# Mutating an antibody Fv against a molybdopterin synthase sulfur carrier subunit

The target was the molybdopterin synthase sulfur carrier subunit from Planctomycetota.

Target sequence: MKVRVLFFASVADAAGTRSLDAELGNRATVADLRRKLEKDRPRLAGRLGKCAAAVNTVVVSPARALADGDEVAFLPPVSGGAE

Starting antibody: VH: EVKLEESGGGLVQPGGSMKLSCAASGFTFSDYYMDWVRQSPEKGLEWVAEIQTKKNNYAIHYAESVKGRFTVSRDDSKSSVYLQMNSLRAEDTGIYYCSGFPFEYWGQGTLVTVSA VL: QVVLTQSPGIMSASPGEKVTITCSASSSVLYMYWFQQKPGTSPKLWIYSVSELASGVPARFRGSGSGTSYSLTISRMEAEDAATYYCQQAGDAPLTFGGGTKLEIK

Co-folded model of the target and the binder:
Amino acid sequence: MKVRVLFFASVADAAGTRSLDAELGNRATVADLRRKLEKDRPRLAGRLGKCAAAVNTVVVSPARALADGDEVAFLPPVSGGAE
Amino acid sequence: EVKLEESGGGLVQPGGSMKLSCAASGFTFSDYYMDWVRQSPEKGLEWVAEIQTKKNNYAIHYAESVKGRFTVSRDDSKSSVYLQMNSLRAEDTGIYYCSGFPFEYWGQGTLVTVSA
Amino acid sequence: QVVLTQSPGIMSASPGEKVTITCSASSSVLYMYWFQQKPGTSPKLWIYSVSELASGVPARFRGSGSGTSYSLTISRMEAEDAATYYCQQAGDAPLTFGGGTKLEIK
């Protein structure tokens, strides 16, 4: 399947683009997409796991199943929880 | 809340037929591949069949052990998936679950016993 | 179709021990899933997408691997971890499960 990926804020800077298309297996999750992107773009390594993910503008868990033509956005965390 | 409920199991003789149903709620059923998985003490967990979504033309795949004997179907308007089982054998005995990819939610299962 | 071989079939561990359960595939797979099942209950998704913990799974669990070799590790065994664990390849149909590993507490 193919999905459209959008990167925002500091994540877009690390990705070197605001958007790209990604090809995935037929039974892939948001977590699988994250792993592929971090492998393909080393500057993303360790960053996408900290992002919220939205599929077609709806915030979802990393376990969300993807479909062909989905649009997936990675939203960096909002500053807030200190530790 | 996501809910999956399998039904239609029971006792059947070898060579007999049975239809299982799975009613789903709490998610957009039509967006998910649906799978049947069965379990027996002898074999553990065994994937049985998948039926894909409308975007994939409702593509269907079966485990080799059931191919030609079982038919999976879905009705998106009823948020339901079905398993028609024909030519049943003793080795088809087990608990049958439905689940949607990526398998976050499972029903309680329905027991199928194939015995003379 | 991909055959998954789990090892060991059955094992015991004392509280605090490190536990490793392996899953070998007959050919390279993209995505490995792990399920936990206790007697009288439905299977629970435990680890998805090779290394992601499902909701509510304790941080002492870890999934790892690539290609044909995958593992589930418990850093420190706890009594509640006693269960049967199944691996599953979830790339393309036919989907296949491993035979299971029964993990007992000593």
């Amino acid at each position: 399947m193919k999905v459209r990926v959008l990167f925002f804020a500091s994540v877009a800077d690390a990705a070197g683009t605001r958007s790209l298309d990604a090809e995935l297996g037929n039974r892939a999750t948001v977590a699988d997409l994250r792993r592929k992107l971090e492998k393909d773009r080393p500057r993303l390594a360790g960053r996408l796991g900290k992002c919220a993910a939205a599929v077609n503008t709806v915030v979802v868990s990393p376990a969300r199943a993807l479909a062909d033509g989905d649009e997936v956005a990675f939203l960096p965390p909002v500053s807030g929880g200190a530790e | 809340e996501v809910k999956l409920e399998e039904s239609g199991g029971g006792l059947v003789q070898p060579g007999g037929s049975m239809k299982l149903s799975c009613a789903a709620s709490g998610f957009t059923f039509s967006d998910y591949y649906m799978d049947w998985v069965r379990q027996s003490p002898e074999k553990g967990l065994e994937w049985v069949a998948e039926i894909q979504t409308k975007k994939n033309n409702y593509a269907i795949h079966y485990a080799e052990s059931v191919k030609g004997r079982f038919t999976v179907s879905r009705d998106d308007s009823k948020s339901s998936v079905y398993l028609q089982m024909n030519s049943l054998r003793a080795e088809d005995t087990g608990i049958y679950y439905c689940s949607g990819f990526p398998f976050e939610y499972w029903g309680q299962g329905t027991l199928v016993t194939v015995s003379a | 179709q991909v055959v998954l071989t789990q090892s060991p079939g059955i094992m015991s561990a004392s509280p605090g021990e490190k536990v490793t359960i392996t899953c070998s595939a007959s050919s390279s797979v993209l995505y490995m899933y792990w399920f936990q099942q206790k007697p009288g209950t439905s299977p629970k998704l435990w680890i998805y997408s090779v290394s992601e913990l499902a909701s509510g799974v304790p941080a002492r669990f870890r999934g790892s691997g690539s290609g044909t070799s995958y593992s589930l590790t418990i850093s420190r065994m706890e009594a509640e971890d006693a269960a049967t664990y199944y691996c599953q390849q979830a790339g393309d149909a036919p989907l296949t499960f491993g035979g299971g590993t029964k993990l007992e507490i000593k």

All structures and outcomes here were computational predictions, and none was checked by experiment.

## Round 1: H:D31T/L:Y31H

H:D31T/L:Y31H scored below the starting design, which remained the reference. (H: and L: mark the antibody's heavy and light chains, each numbered sequentially; unprefixed residues belong to the target.) H:D31 had only grazed R64, whereas L:Y31, in CDR-L1, had hydrogen-bonded to the G25 backbone and rested against R27, A28 and D32. The variant could not be placed reliably on the target. Shortening the well-connected tyrosine was the likelier cause, although the mutations were not separated.

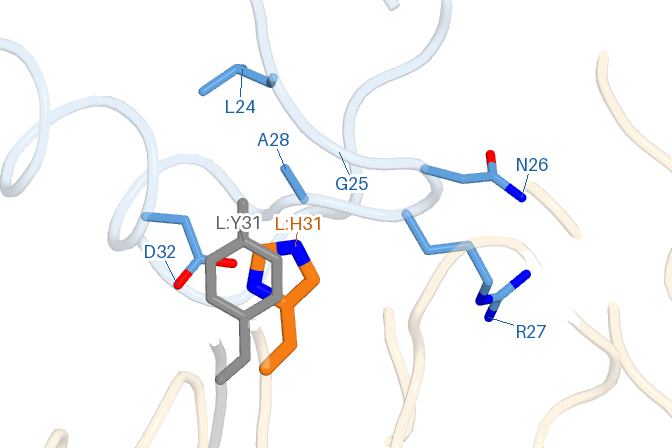
L:Y31H near G25, R27, A28 and D32, with the old side chain in gray, the new one in orange and target residues in blue. These views use one predicted model apiece and draw its polar contacts as dashes; the text goes by what most predictions agree on, which may be fewer bonds.

## Round 2: H:F103I/L:L95S

The pair H:F103I/L:L95S was predicted to bind much more weakly than the reference. Both positions bordered R27, which H:F103 brushed from CDR-H3 and L:L95 pressed against from CDR-L3. No dependable complex emerged. Arginine has a long hydrocarbon stem beneath its charged tip, and the smaller replacements may have left it poorly enclosed.

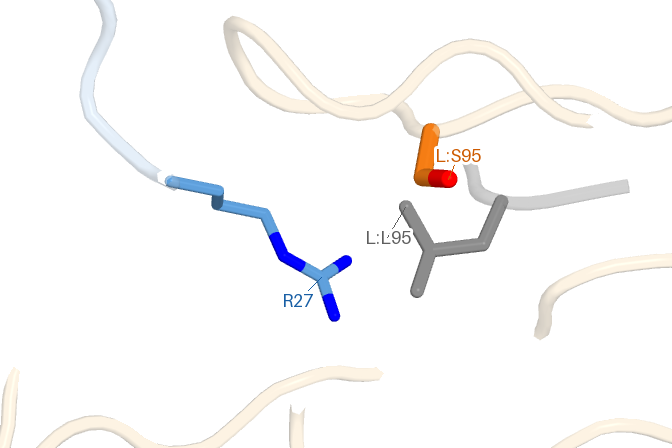
L:L95S beside target R27.

## Round 3: H:Y33F/L:A90T

With H:Y33F/L:A90T, the design scored above the reference and replaced it. In CDR-H1, phenylalanine kept the ring contact with R27 but gave up the tyrosine's hydrogen bond to the N26 backbone, which therefore seemed dispensable. L:T90, in CDR-L3, touched R27 as lightly as alanine had. The contacts did not explain the gain, and both mutations were carried forward.

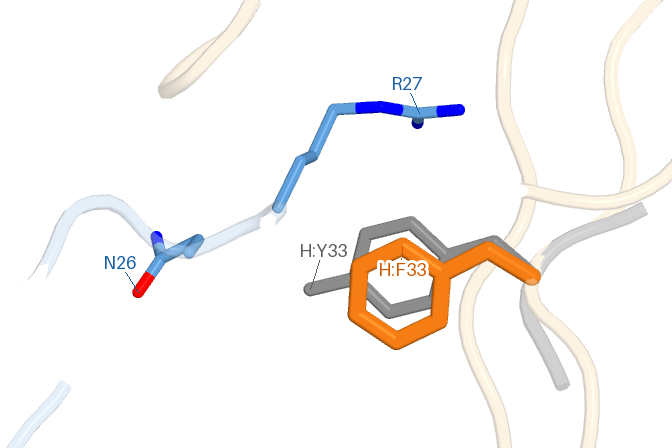
H:Y33F beside target N26 and R27.

## Round 4: H:F101R/L:L95D

H:F101R/L:L95D fell far below the new reference. H:F101, in CDR-H3, had lain across R27, A28, T29 and A65, while L:L95 flanked R27. The variant's position on the target was uncertain. Both mutations put charges where nonpolar groups had fitted, and an arginine close to R27 may also have been repelled.

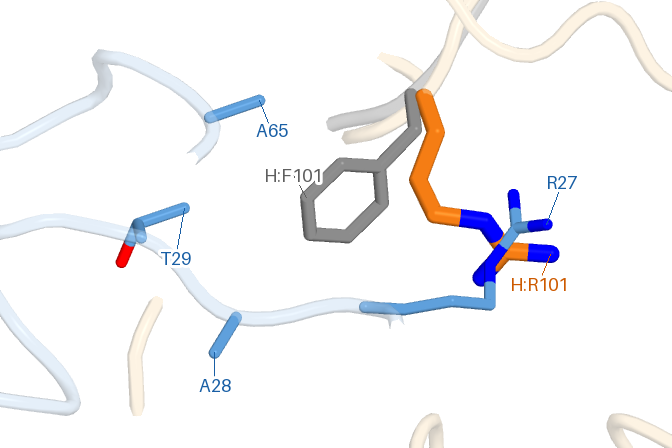
H:F101R overlaid on the earlier design's pose, with R27, A28, T29 and A65.

## Round 5: H:P102Y/L:Y31L

Predicted binding was much weaker for H:P102Y/L:Y31L. The compact CDR-H3 proline had sat against T29 and A63, and L:Y31 had reached the G25 backbone while covering A28 and D32. The model settled on no clear arrangement. Tyrosine might have crowded the proline's site or loosened the loop, and leucine could not supply the hydrogen bond to G25.

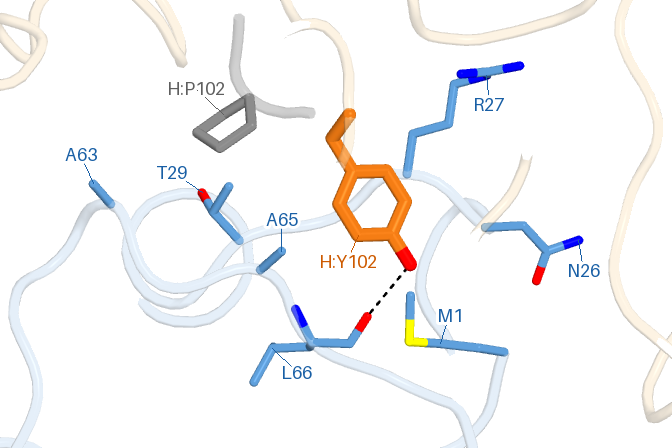
H:P102Y with nearby target residues, including T29, A63 and A65.

## Round 6: L:Y48A/L:S51K

The variant L:Y48A/L:S51K scored far below the reference. The framework residue L:Y48 had leaned on P62 and A63, but alanine made no lasting contact. At L:51, in CDR-L2, neither serine nor lysine engaged the target consistently. A new hydrogen bond from L:Y33 to D32 apparently could not make up for the missing ring.

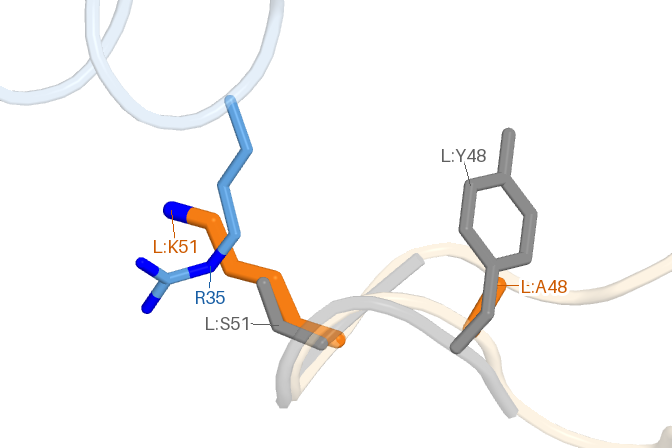
L:Y48A/L:S51K with target R35, the old binder overlaid on the new pose.

## Round 7: L:S49E

A single mutation, L:S49E, was predicted to weaken binding greatly. This CDR-L2 serine had hydrogen-bonded to T29 and D32 and, through its backbone, to R35. The variant yielded no trustworthy pose. Glutamate probably fitted badly, being longer than serine and carrying the same charge as D32.

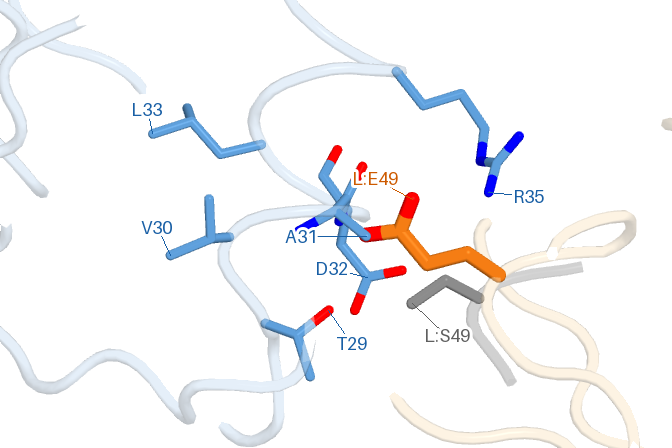
L:S49E overlaid on the earlier design's pose, among T29, A31, D32 and R35.

## Round 8: L:Y48A

On its own, L:Y48A also scored far below the reference, so the lysine of round 6 was not needed for a large loss. Contact with P62 and A63 again disappeared. L:Y33 gained its bond to D32, while L:S49 lost its bond to T29. A methyl group seemed too small to reach this largely nonpolar patch.

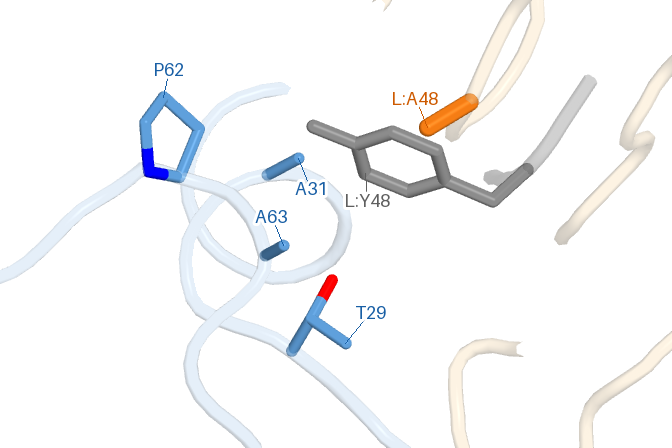
L:Y48A near target T29, A31, P62 and A63.

## Round 9: H:F101M

H:F101M was predicted to bind far more weakly. Where phenylalanine had spanned R27, A28, T29 and A65, methionine left the complex without a well-defined pose. Because methionine is also large and nonpolar, hydrophobicity alone appeared insufficient. The flat, rigid ring probably mattered.

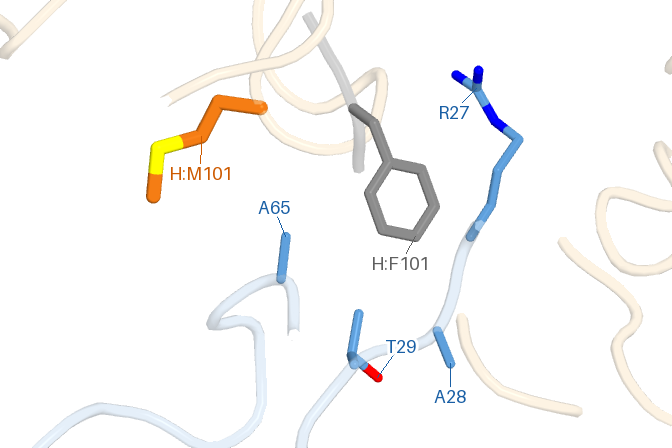
H:F101M overlaid on the earlier design's pose, with R27, A28, T29 and A65.

## Round 10: L:L30S

L:L30S scored about level with the reference and was not kept. The CDR-L1 leucine had only skimmed G25, and serine had no persistent partner. Elsewhere, L:E52 gained a salt bridge to R35 as L:V50 lost contact with that arginine. L:30 appeared to be a peripheral position.

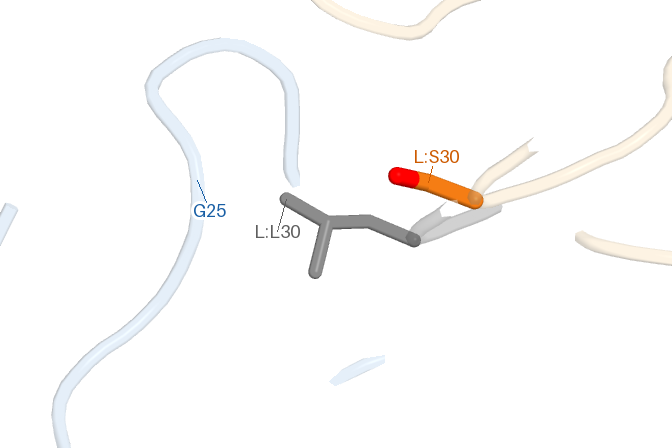
L:L30S beside target G25.

## Round 11: L:Y48L

L:Y48L was predicted to bind much more tightly and became the reference. Tyrosine had contacted P62 and A63; leucine kept A63 and exchanged P62 for A31, in the target's helix. L:Y33 now lay against D32 and hydrogen-bonded to both T29 and D32, while L:S49 lost its bond to T29.

The bond from L:Y33 to D32 had also appeared with alanine, so it could not explain the gain by itself. Leucine plausibly offered enough bulk to fill the space by A31 and A63, yet let the neighboring residues settle more closely than tyrosine had.

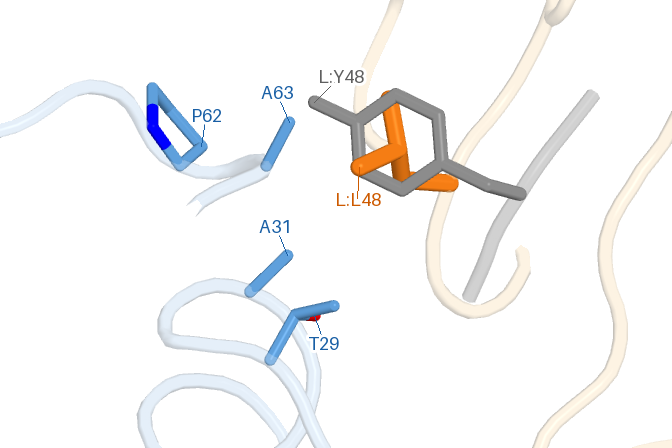
L:Y48L near target T29, A31, P62 and A63.

## Round 12: H:F101N/L:S49Y

Combining H:F101N/L:S49Y put the design far below the reference. The first mutation removed the ring covering R27, A28, T29 and A65. The second introduced a ring where serine had nestled against A31 and hydrogen-bonded to D32. No reliable pose was found, and either lost packing or crowding could have been responsible.

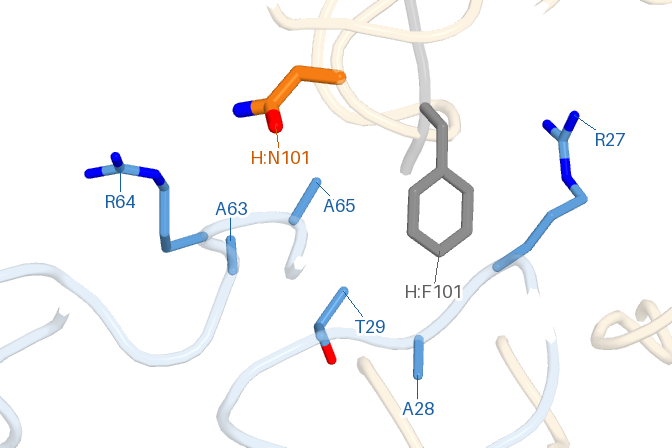
H:F101N overlaid on the earlier design's pose, with R27, A28, T29 and A65 among the residues drawn.

## Round 13: H:F33L/L:Y31R

H:F33L/L:Y31R was predicted to bind more weakly. H:L33 retained R27 and added N26. L:R31 formed a salt bridge with D32 and a hydrogen bond to the R27 backbone, in place of the tyrosine's contacts with G25 and A28.

H:Y32 and H:Q52 also gained contacts, but H:F101 lost A65, L:L48 lost A31, and the L:G65 backbone lost its hydrogen bond to R35. The new charge pair may have come at the expense of the surrounding fit.

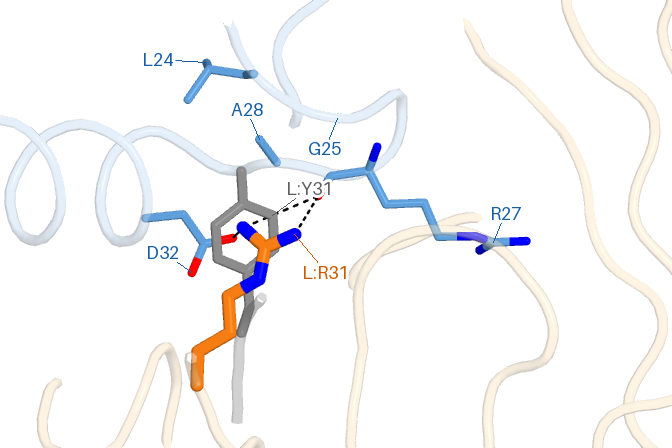
L:Y31R near target G25, R27, A28 and D32.

## Round 14: H:Y32E/L:V50A

H:Y32E/L:V50A scored above the reference, and both mutations were adopted. In CDR-H1, tyrosine had made glancing contact with R64 and A65, while glutamate held no regular contact. In CDR-L2, alanine merely brushed R35, against which valine had packed. L:Y33 gained packing against T29, and H:K55 lost its bond to the D68 backbone. Trimming the edges may have helped the center settle, but the contacts gave no clear explanation.

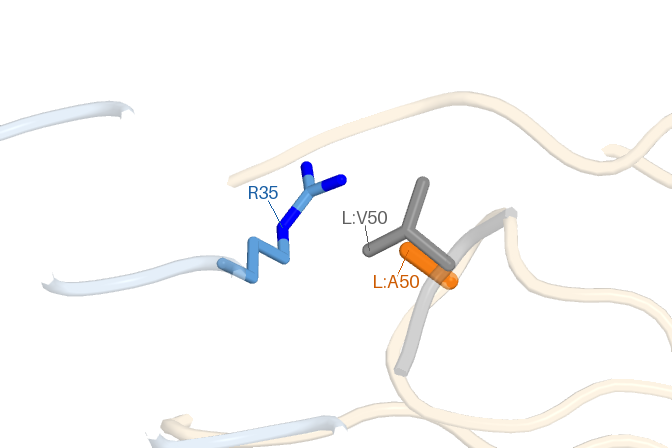
L:V50A beside target R35.

## Round 15: H:F101D/L:L95E

Predicted binding weakened with H:F101D/L:L95E. Each acid found an arginine: L:E95 formed a salt bridge with R27, and H:D101 formed one with R64, leaving the patch that phenylalanine had covered. H:E104 picked up S61 and A63, and L:L48 picked up P62.

However, CDR-L3 lost the hydrogen bonds from L:G91 to R27 and from L:D92 to N26. The interface seemed to have shifted, trading close fit for charge pairing.

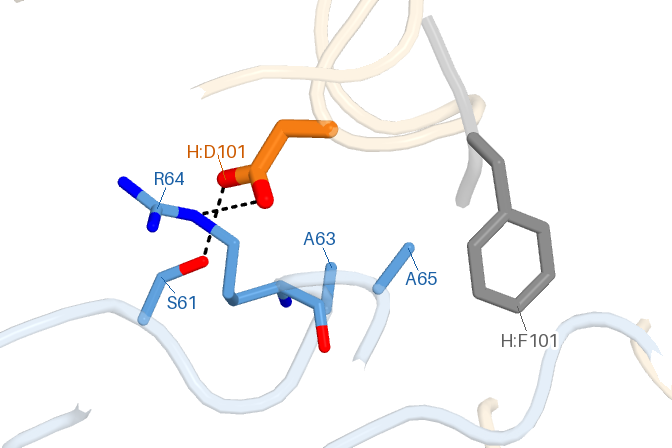
H:F101D near S61, A63, R64 and A65, with the old binder overlaid on the new pose.

## Round 16: H:Q52R/L:T90P

H:Q52R/L:T90P scored below the reference. The CDR-H2 glutamine had not engaged the target consistently, and arginine brought a positive charge close to R27. Proline at L:90 kept a faint contact with R27 but none with D32, and its neighbor L:G91 lost its backbone hydrogen bonds to N26 and R27. Charge repulsion, a distorted CDR-L3 or both could have accounted for the decline.

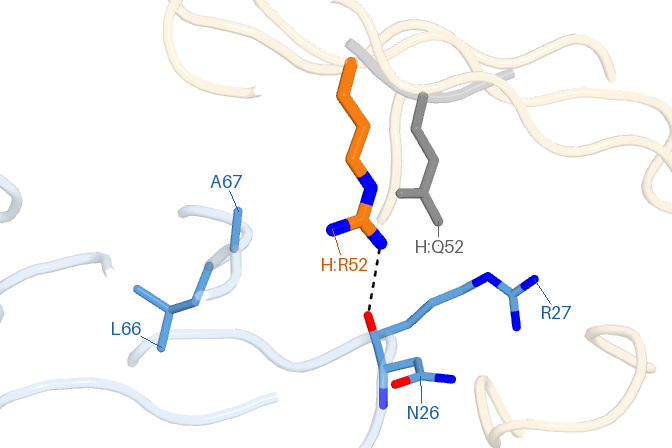
H:Q52R near target N26, R27, L66 and A67.

## Round 17: L:Y31H/L:L48V

For L:Y31H/L:L48V, the prediction was much weaker binding. Histidine hydrogen-bonded to D32 but no longer reached G25 or A28. Valine still touched A31 and A63, as leucine had. L:S51 lost its bond to R35, and L:G91 again lost its backbone pairing with N26 and R27. The shorter side chains may have altered how the light chain sat, though their separate effects were unknown.

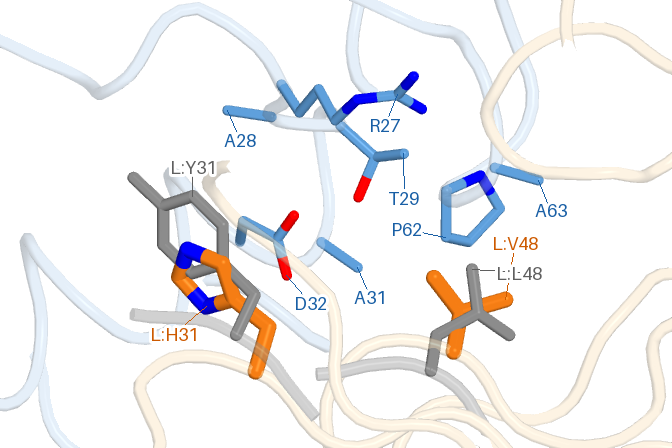
L:Y31H/L:L48V with target residues including A28, A31, D32 and A63.

## Round 18: L:G91P

L:G91P scored below the reference. Glycine had hydrogen-bonded, backbone to backbone, with N26 and R27, whereas proline only rested against R27. Proline lacks an amide hydrogen and restricts the backbone, which probably prevented that pairing. L:Y31 also lost G25 and A28, and L:Y33 lost its packing against T29. New contacts with N26 and R35 did not compensate.

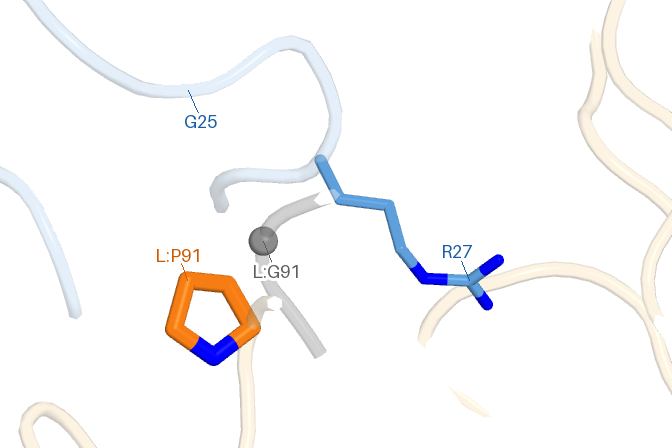
L:G91P near target G25 and R27.

## The final design and the target's preferences

The best design was that of round 14, carrying H:Y32E/H:Y33F/L:Y48L/L:V50A/L:A90T. It was predicted to bind much more tightly than the starting antibody, and its interface was modelled with confidence.

Final antibody: VH: EVKLEESGGGLVQPGGSMKLSCAASGFTFSDEFMDWVRQSPEKGLEWVAEIQTKKNNYAIHYAESVKGRFTVSRDDSKSSVYLQMNSLRAEDTGIYYCSGFPFEYWGQGTLVTVSA VL: QVVLTQSPGIMSASPGEKVTITCSASSSVLYMYWFQQKPGTSPKLWILSASELASGVPARFRGSGSGTSYSLTISRMEAEDAATYYCQQTGDAPLTFGGGTKLEIK

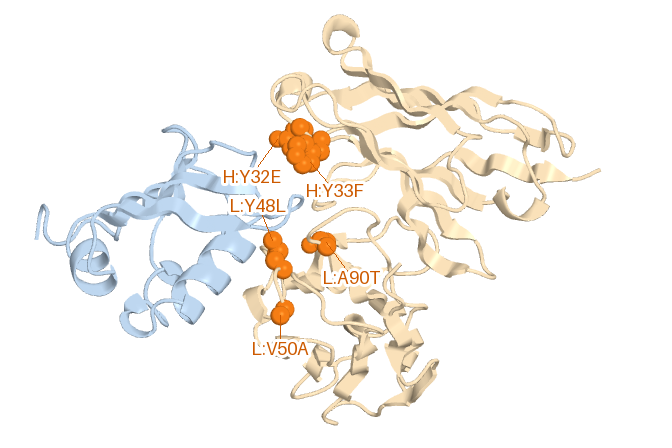
The final complex, with the target in pale blue, the antibody in pale orange and side chains that differ from the start as orange spheres.

The predictions favored a close fit around the target's G25–T29 loop and the helix after it. R27 was met by an acid at H:E50, a nonpolar side chain at L:L95 and an aromatic ring at H:F101, which also covered A28, T29 and A65. Compact H:P102 sat against T29 and A63. Glycine at L:91 allowed backbone pairing with N26 and R27, with L:D92 also bonding to N26.

Along the helix, the clearest preference was for leucine at L:48, against A31 and A63. The best design also retained a small polar residue at L:S49 beside D32, and tyrosines at L:Y31 and L:Y33 that combined packing with hydrogen bonding. L:E52 paired with R34, while L:S51 and the L:G65 backbone bonded to R35.

The predictions argued against replacing the H:F101 ring, shrinking L:48 to alanine, putting glutamate at L:49 or placing proline at L:91. Evidence from paired mutations also cautioned against replacing L:Y31 or L:L95, enlarging L:S49 or H:P102, and adding positive charge near R27. New salt bridges were not favored when they came with a loss of packing and backbone hydrogen bonds.